The target was a bacterial inosine-5'-monophosphate dehydrogenase, an enzyme of guanine nucleotide synthesis, and the sequence used may cover only one domain. The site spanned helices, strands and loops, mixing hydrophobic patches with charged side chains.

Target sequence: MKIVRQLLESKGNSILAVTPDTCVYDALVIMAEKHVGALLVMEGDRLVGIFSERDYAREIALKGKTSRDTPISAAMTPQHCLITVTLNDTVESCMNLISDKRIRHLPVLDDGRVVGVLSIGDLVKETIAHQRFLIDQLESYIKS

Starting antibody Fv: VH: QITLKESGPTLVKPTQTLTLTCTFSGFSLSTIGIGVSWIRQPPGKALEWLASIMYNDNKDYNPSLKSRLTVTKDTSKNQVVLTMTNMDPVDTATYYCARIETGHFNYWGQGTLVTVSS VL: DIQMTQSPSSLSTSVGDRVTITCRASQDVRSYLAWYQQKPGKAPKLLIYDASRLQSGVASRFSGSGSGTDFTFTISSLQPEDVATYFCQQYSTYHFTFGQGTKLEIK

Predicted complex (target, then binder):
């Protein structure tokens, strides 16, 4: 199964980020336009949080706040609550983290710098592809 | 059993550098999502967070004390070290190390009283 | 800095009584709030995290509620072993801050 480095290389390394004072509405527009479920929140080079559709539902919609009047810093998952992974972590270990910690997005760090984000969708796709590869290998062996 | 224990000098003179070691067992800093923090409590006063170091070597410091603080870890020894420069009598406090998970401190050491006095 | 203010600063009540302590944040901390118990000469012990979630091994008579800026800690029926100082702590930002404490005593 691939490691995180290989998965990011195949999916692309673009980093979508906003600042902590970006309003939630503008963040939602970016997420809709870029077809992503989460954005990194950064102050310069510093990762200060992640904002997801899940955060919107829990912190804005259910609490009766307005997305235009709320800065993303008030709704995001803050940095100290984030679980991060490295380029050398395996896709399997990331899947275990998502299952055990009940999280949907994993920022990827390399030497303290953010180099990407993995979603549950990214990891599921890779896991299915790997299982199909193994099935095909076993079928080829049996037929030989 | 998760345990943490602080060690280091109990008496420090003004301007000296304090070095405290947290030795812990029952968990590892190789465990994703886990860290160790330093918190102090002056006699009869509120707790004050000083610094945290996480499994991925991410470090955060209390902004008012950042220039005086350094936190490091040795994962193989299950140790975290706090260094605080230019000690002053107002820094007299009980210093705790604690296991941090998602911002709250779920296990604490017994604390060590550090007195700063001439 | 997010300032945490507790009320009351001290409280004296009888065994079996319901105890209520409040904590107010100077800014919205959502549900990133913990409650600790500290007995004299001892380290704090985590009781409640995420405003309302009971830490493993903690008695069910302890509870927490609230979100945003106003939080409540409750002991449903005070026991003699609950004599302690209680602190709130916010973790909505990386700069964790604590309340000044509420000293709880038995009449």
């Amino acid at each position: 199964m691939k490691i995180v480095r290989q998965l990011l290389e195949s999916k692309g390394n673009s980093i979508l980020a906003v600042t902590p004072d970006t309003c939630v509405y503008d963040a939602l527009v970016i997420m809709a336009e870029k077809h992503v479920g989460a954005l990194l929140v950064m102050e310069g080079d510093r990762l200060v949080g992640i904002f997801s559709e899940r955060d919107y539902a829990r912190e804005i919609a259910l609490k009766g706040k307005t997305s235009r009047d709320t800065p993303i810093s008030a709704a995001m998952t803050p940095q100290h609550c984030l679980i991060t992974v490295t380029l050398n972590d395996t896709v399997e270990s990331c899947m275990n983290l998502i299952s055990d910690k009940r999280i949907r997005h994993l920022p990827v760090l390399d030497d303290g710098r953010v180099v990407g984000v993995l979603s549950i969708g990214d990891l599921v796709k890779e896991t299915i592809a790997h299982q199909r590869f193994l099935i095909d290998q076993l079928e080829s062996y049996i037929k030989s | 059993q998760i345990t943490l224990k602080e060690s280091g000098p109990t008496l420090v003179k003004p301007t000296q550098t304090l070095t405290l070691t947290c030795t812990f067992s029952g968990f590892s800093l190789s465990t994703i999502g886990i860290g160790v923090s330093w918190i102090r409590q002056p006699p009869g006063k509120a707790l004050e967070w000083l610094a945290s170091i996480m499994y991925n070597d991410n470090k955060d410091y209390n902004p008012s004390l950042k220039s005086r603080l350094t936190v490091t870890k040795d994962t193989s020894k299950n140790q975290v070290v706090l260094t605080m420069t230019n000690m002053d009598p107002v820094d007299t406090a009980t210093y705790y190390c604690a296991r941090i998970e998602t911002g709250h401190f779920n296990y604490w050491g017994q604390g060590t009283l550090v007195t700063v006095s001439s | 800095d997010i300032q945490m203010t507790q009320s009351p600063s001290s409280l004296s009540t009888s065994v079996g009584d319901r105890v209520t302590i409040t904590c107010r944040a100077s800014q919205d901390v959502r549900s990133y709030l913990a409650w600790y118990q500290q007995k004299p000469g001892k380290a704090p012990k985590l009781l409640i995290y995420d405003a309302s979630r009971l830490q493993s091994g903690v008695a069910s008579r302890f509870s927490g509620s609230g979100s945003g800026t106003d939080f409540t800690f409750t002991i449903s029926s005070l026991q003699p072993e609950d004599v302690a100082t209680y602190f709130c702590q916010q973790y909505s930002t990386y700069h964790f801050t604590f309340g000044q404490g509420t000293k709880l005593e038995i009449k």

Residues were numbered sequentially along each chain, and antibody positions are marked heavy or light. All structures and binding effects were model predictions, so experiments might show something different. Each step was made on, and compared with, the best design so far, called the reference.

Step 1 was light Tyr91→Val in CDR-L3, where the tyrosine hydrogen-bonded through its backbone to target His80. Computed binding went down. The variant could not be placed reliably on the target. Valine has the same backbone groups, so the ring may have mattered for supporting the loop.

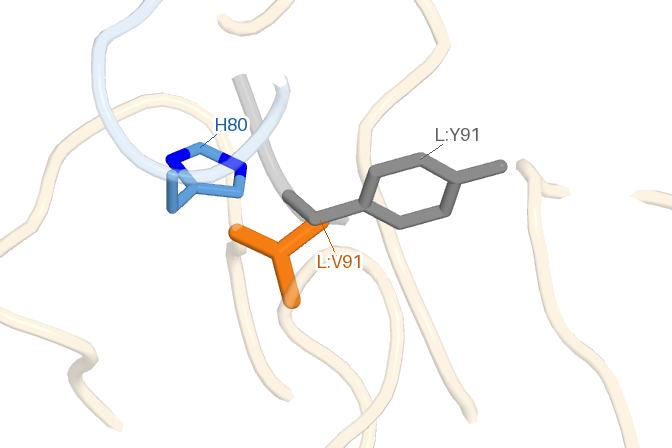
Light Tyr91→Val beside target His80, with the old side chain in gray, the new one in orange and target residues in blue. Throughout, dashed lines are the polar contacts of just the one model drawn; some don't hold up in repeat predictions, and the text doesn't count them.

Step 2 made heavy Gly103→Asn in CDR-H3, at a glycine that only grazed target His80. The substitution was predicted to be deleterious. No dependable complex emerged, but the position may have lacked room for a side chain or needed glycine's backbone freedom.

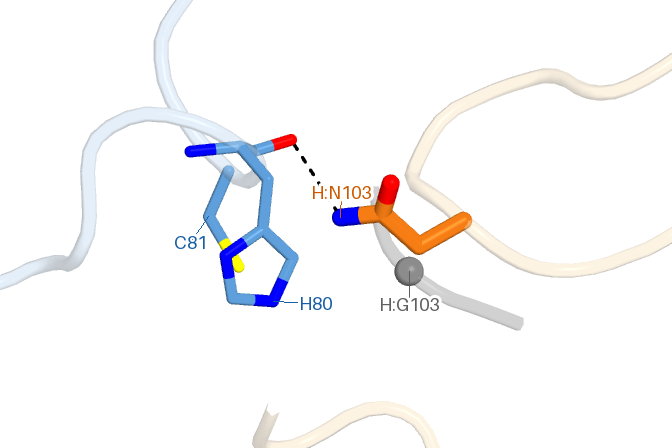
Heavy Gly103→Asn near target His80 and Cys81.

Step 3 was light Arg30→Tyr in CDR-L1. The arginine lay against target Glu59, Ala74 and Ala75 and hydrogen-bonded to the backbone of Ala74, Ala75 and Met76. The variant was expected to be a weaker binder. Its placement was uncertain, though a rigid phenol would probably be a poor substitute for arginine's long reach and array of hydrogen-bond donors.

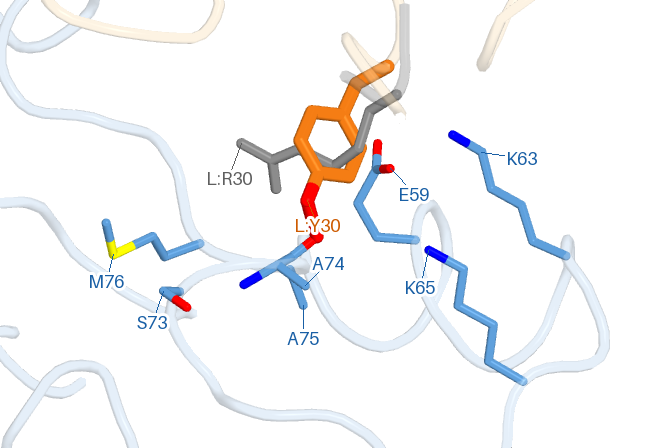
Light Arg30→Tyr among target residues including Glu59, Ala74, Ala75 and Met76.

In step 4, light Tyr32→Trp changed a CDR-L1 ring that rested on target Pro78 and Cys81. Computed binding fell, and the model settled on no clear arrangement. Aromatic rings often stack well on proline, but the larger indole may not have fitted here.

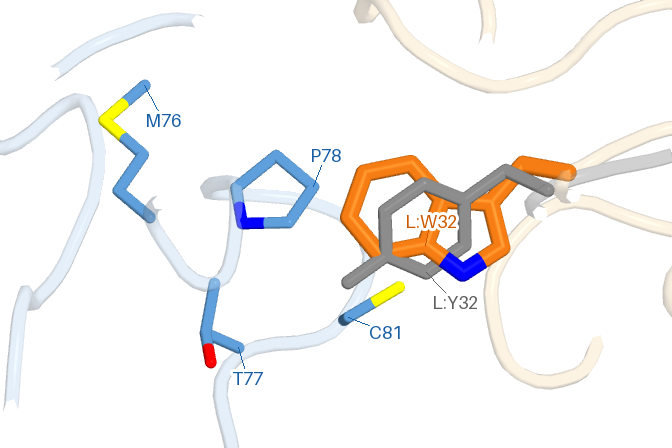
Light Tyr32→Trp with target Met76, Thr77, Pro78 and Cys81.

Step 5 altered the same contact with target Pro78 and Cys81 through light Tyr32→Val. This was predicted to be deleterious as well, with no trustworthy geometry to inspect. Valine was probably too short to cover the proline, suggesting that shape mattered beyond hydrophobicity.

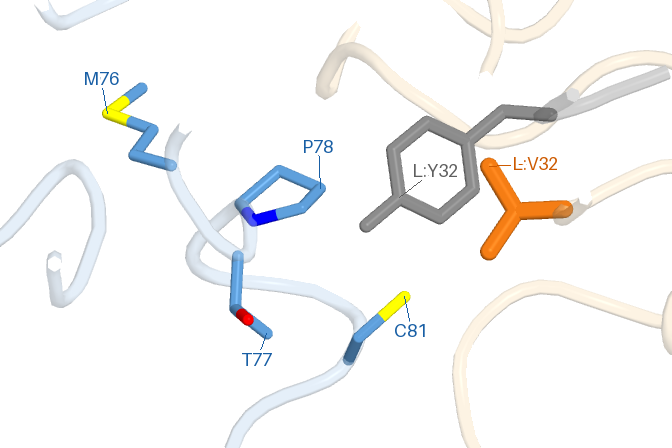
Light Tyr32→Val beside the target stretch containing Pro78 and Cys81.

Step 6, light Arg30→Asn, returned to the arginine that reached the target backbone from Ala74 to Met76. The result was expected to be a weaker binder, and its contacts could not be assigned. Asparagine can donate hydrogen bonds, but it likely could not span the same distance, and it lacks the positive charge.

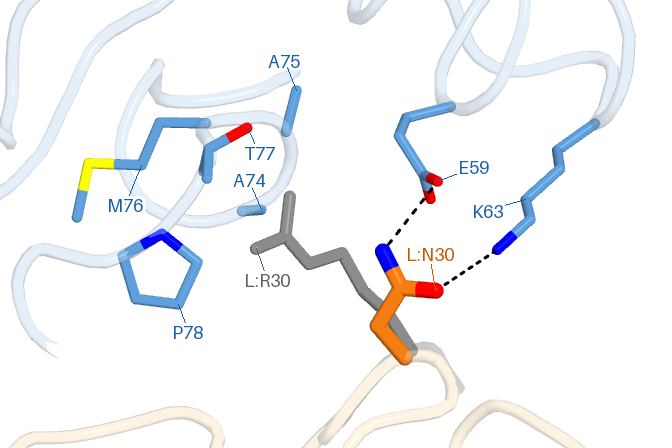
Light Arg30→Asn near target Glu59, Lys63 and the stretch from Ala74 to Pro78.

Step 7 made heavy Asp60→Gln in CDR-H2, where the aspartate formed a salt bridge with target Arg46. Computed binding went down, leaving the starting design as the reference. Loss of the charge pair was a plausible cause, but the complex was too uncertain to confirm it.

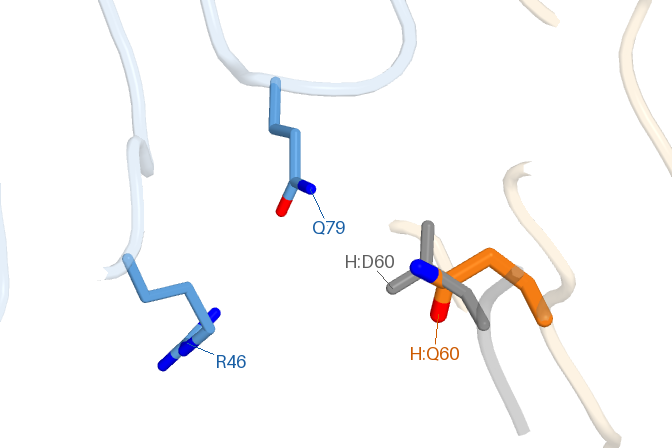
Heavy Asp60→Gln with target Arg46 and Gln79.

Step 8 was light Tyr91→Phe, at the residue whose backbone bonded to target His80. Computed binding went up greatly, and the variant became the reference. The backbone bond persisted. Elsewhere, light Arg30 gained a salt bridge with target Glu59, while heavy Asp60 lost its bridge to target Arg46. The unchanged local contact did not explain the gain. Taken with the valine result, it suggested that the ring supported the loop while the hydroxyl was poorly accommodated.

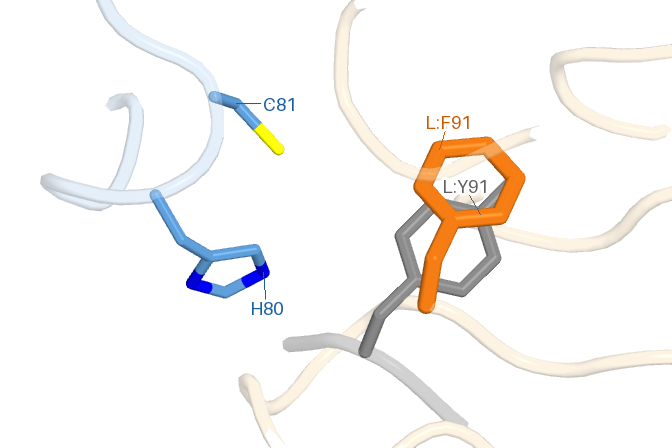
Light Tyr91→Phe next to target His80 and Cys81.

Step 9 introduced light Tyr32→Asn into this reference, replacing the ring over target Pro78 and Cys81. The variant was expected to be a much weaker binder and had no well-defined position on the target. A small polar amide probably could not replace the ring's flat packing surface. Tyrosine had now outranked larger, smaller and more polar replacements.

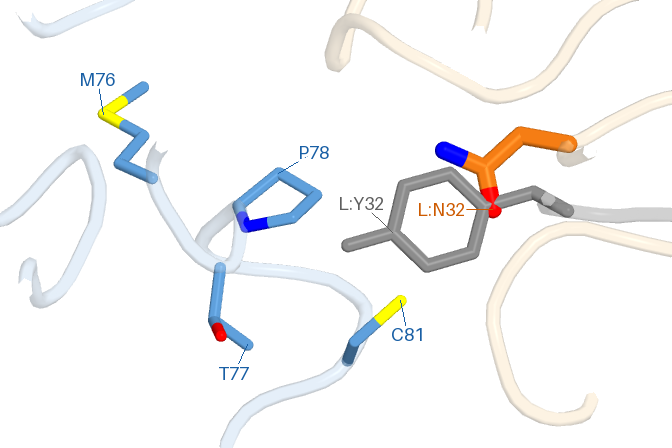
Light Tyr32→Asn with target Met76, Thr77, Pro78 and Cys81.

In step 10, heavy Asn58→Phe changed a CDR-H2 residue that made only glancing contact with target Gln79. The substitution was predicted to be beneficial and was carried forward alongside light Phe91. The new ring lay against target Gln79 and Leu109. Heavy Asn56 also came to touch Leu109, and heavy Asp60 regained its salt bridge with target Arg46. The likely benefit was burial of a nonpolar patch that asparagine had left uncovered.

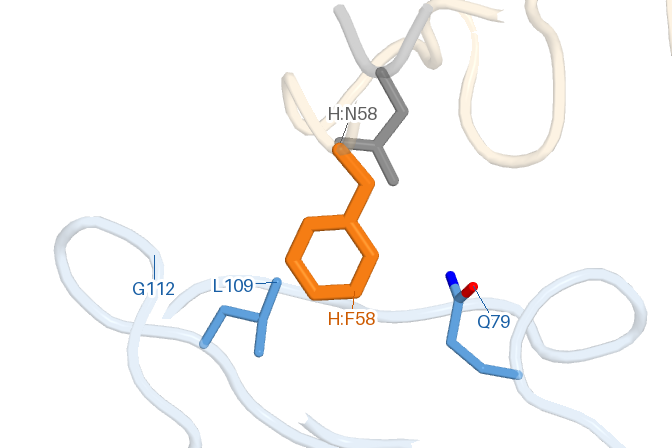
Heavy Asn58→Phe with target Gln79, Leu109 and Gly112.

Step 11 was heavy Ile32→Lys in CDR-H1, where isoleucine leaned on target Leu97. Computed binding rose sharply, and the lysine joined the reference. It kept the Leu97 contact, added packing against target Ile83 and Val85, and formed a salt bridge with target Asp89. Lysine seemed to suit this spot because its long hydrocarbon stem could cross the hydrophobic patch and deliver a positive charge to the nearby acid.

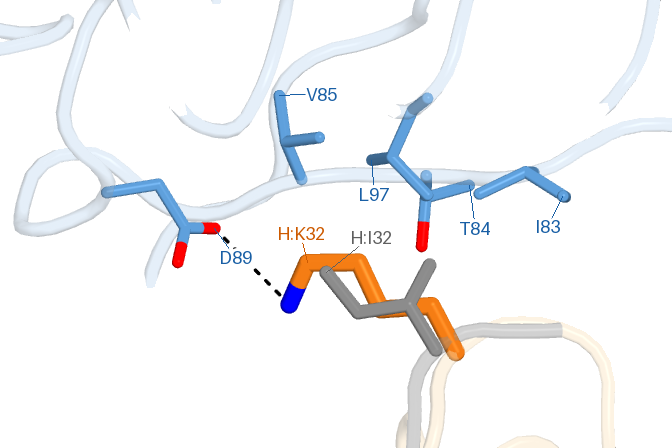
Heavy Ile32→Lys among target Ile83, Thr84, Val85, Asp89 and Leu97.

Step 12 made heavy Asn56→Leu in CDR-H2. The asparagine hydrogen-bonded to target Thr84 and touched Leu109. The substitution was predicted to be strongly deleterious and was not kept. Leucine contacted target Thr84, Thr86 and Leu109 but could not form the hydrogen bond, and heavy Lys32 lost touch with target Ile83. The added nonpolar contact apparently did not compensate for covering a threonine while taking away its polar partner.

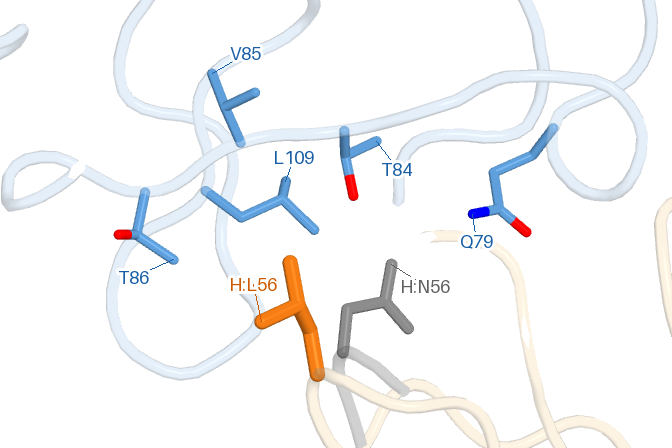
Heavy Asn56→Leu near target residues including Thr84, Thr86 and Leu109.

Step 13 was light Arg30→Asp. In the reference, this arginine paired with target Glu59, lay against Ala75 and bonded to the backbone of Ala75 and Met76. Computed binding went down, so arginine stayed. The aspartate found a salt bridge with target Lys63, but it lacked the backbone bonds and sat close to the negative Glu59. Light Asp28 likewise paired with Lys63 and approached Glu59. Repulsion and lost hydrogen bonds probably outweighed the new charge pairs.

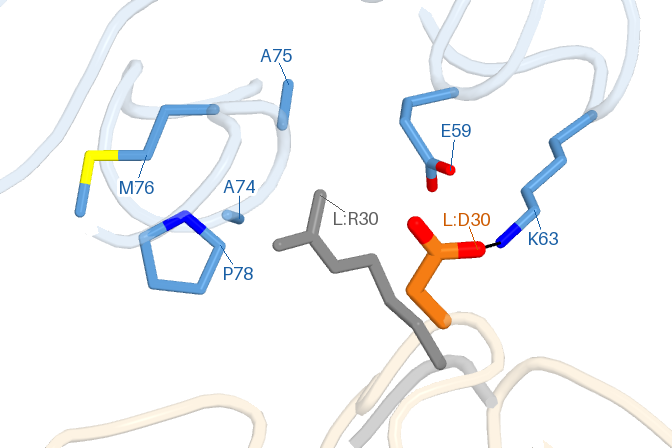
Light Arg30→Asp with target residues including Glu59, Lys63, Ala75 and Met76.

In step 14, light Phe96→Glu replaced a CDR-L3 ring that sat against target His80. The variant was expected to be a weaker binder and was set aside. Glutamate made no persistent contact with the target, so it likely gave up the packing on histidine for nothing in return.

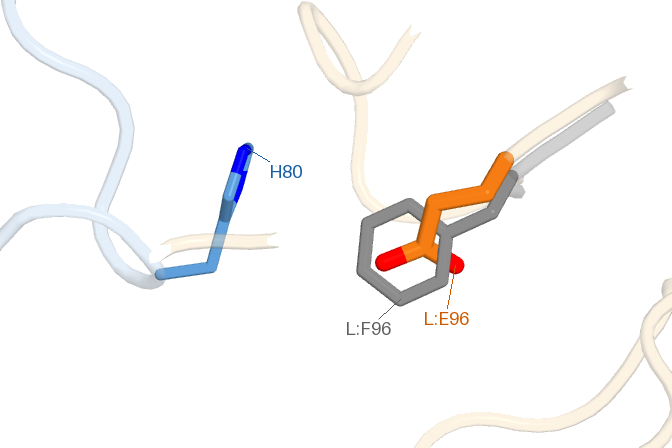
Light Phe96→Glu beside target His80.

Step 15 made heavy Lys59→Thr in CDR-H2, at a lysine that scarcely reached target Arg46. The substitution was predicted to be neutral, and the reference was unchanged. Threonine made a backbone hydrogen bond to Arg46 without evident benefit, suggesting that neither side chain contributed much there.

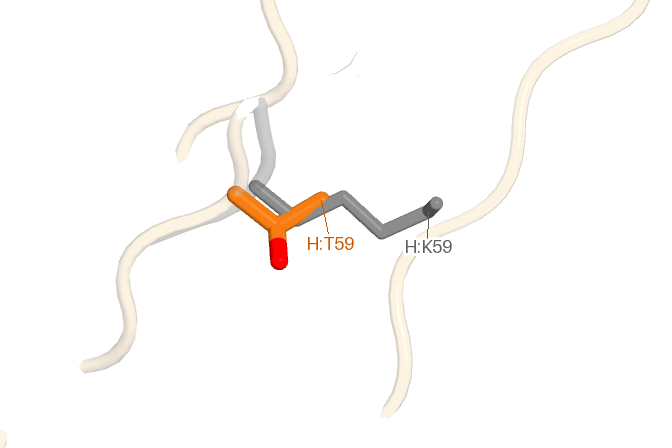
Close-up of heavy Lys59→Thr, with no target residue near enough to be drawn.

The best design overall was the one from step 11, carrying light Tyr91→Phe, heavy Asn58→Phe and heavy Ile32→Lys. It was expected to be a much stronger binder than the start, and its interface was modelled with confidence.

Final design: VH: QITLKESGPTLVKPTQTLTLTCTFSGFSLSTKGIGVSWIRQPPGKALEWLASIMYNDFKDYNPSLKSRLTVTKDTSKNQVVLTMTNMDPVDTATYYCARIETGHFNYWGQGTLVTVSS VL: DIQMTQSPSSLSTSVGDRVTITCRASQDVRSYLAWYQQKPGKAPKLLIYDASRLQSGVASRFSGSGSGTDFTFTISSLQPEDVATYFCQQFSTYHFTFGQGTKLEIK

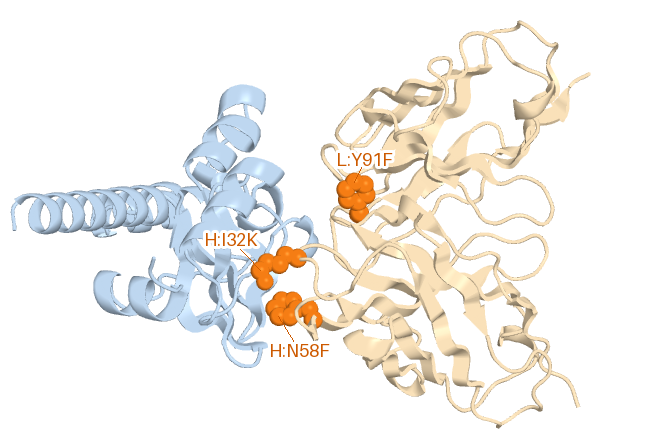
The whole final complex, with the target in pale blue, the antibody in pale orange and side chains that differ from the start as orange spheres.

On the light chain, the predictions favored aromatic residues around the target stretch from Pro78 to Cys81: tyrosine at light 32 and phenylalanine at light 91 and 96. Nearby, heavy Thr102 touched target Cys81, and glycine was preferred to asparagine at heavy 103. Light 30 did best as arginine, which could engage both target Glu59 and the neighboring backbone.

On the heavy chain, they favored lysine at 32 to bridge a hydrophobic patch and target Asp89, phenylalanine at 58 over target Leu109, a hydrogen-bonding asparagine at 56 for target Thr84, and an acid at 60 facing target Arg46. Heavy Tyr55 also bonded to Thr84, while heavy Glu101 and light Asp28 paired with target Lys101 and Lys65, respectively, though these positions were never varied. The predictions disfavored resizing the ring at light 32, removing it at light 91 or 96, putting an acid at light 30 beside target Glu59, and trading the hydrogen bond at heavy 56 for nonpolar contact.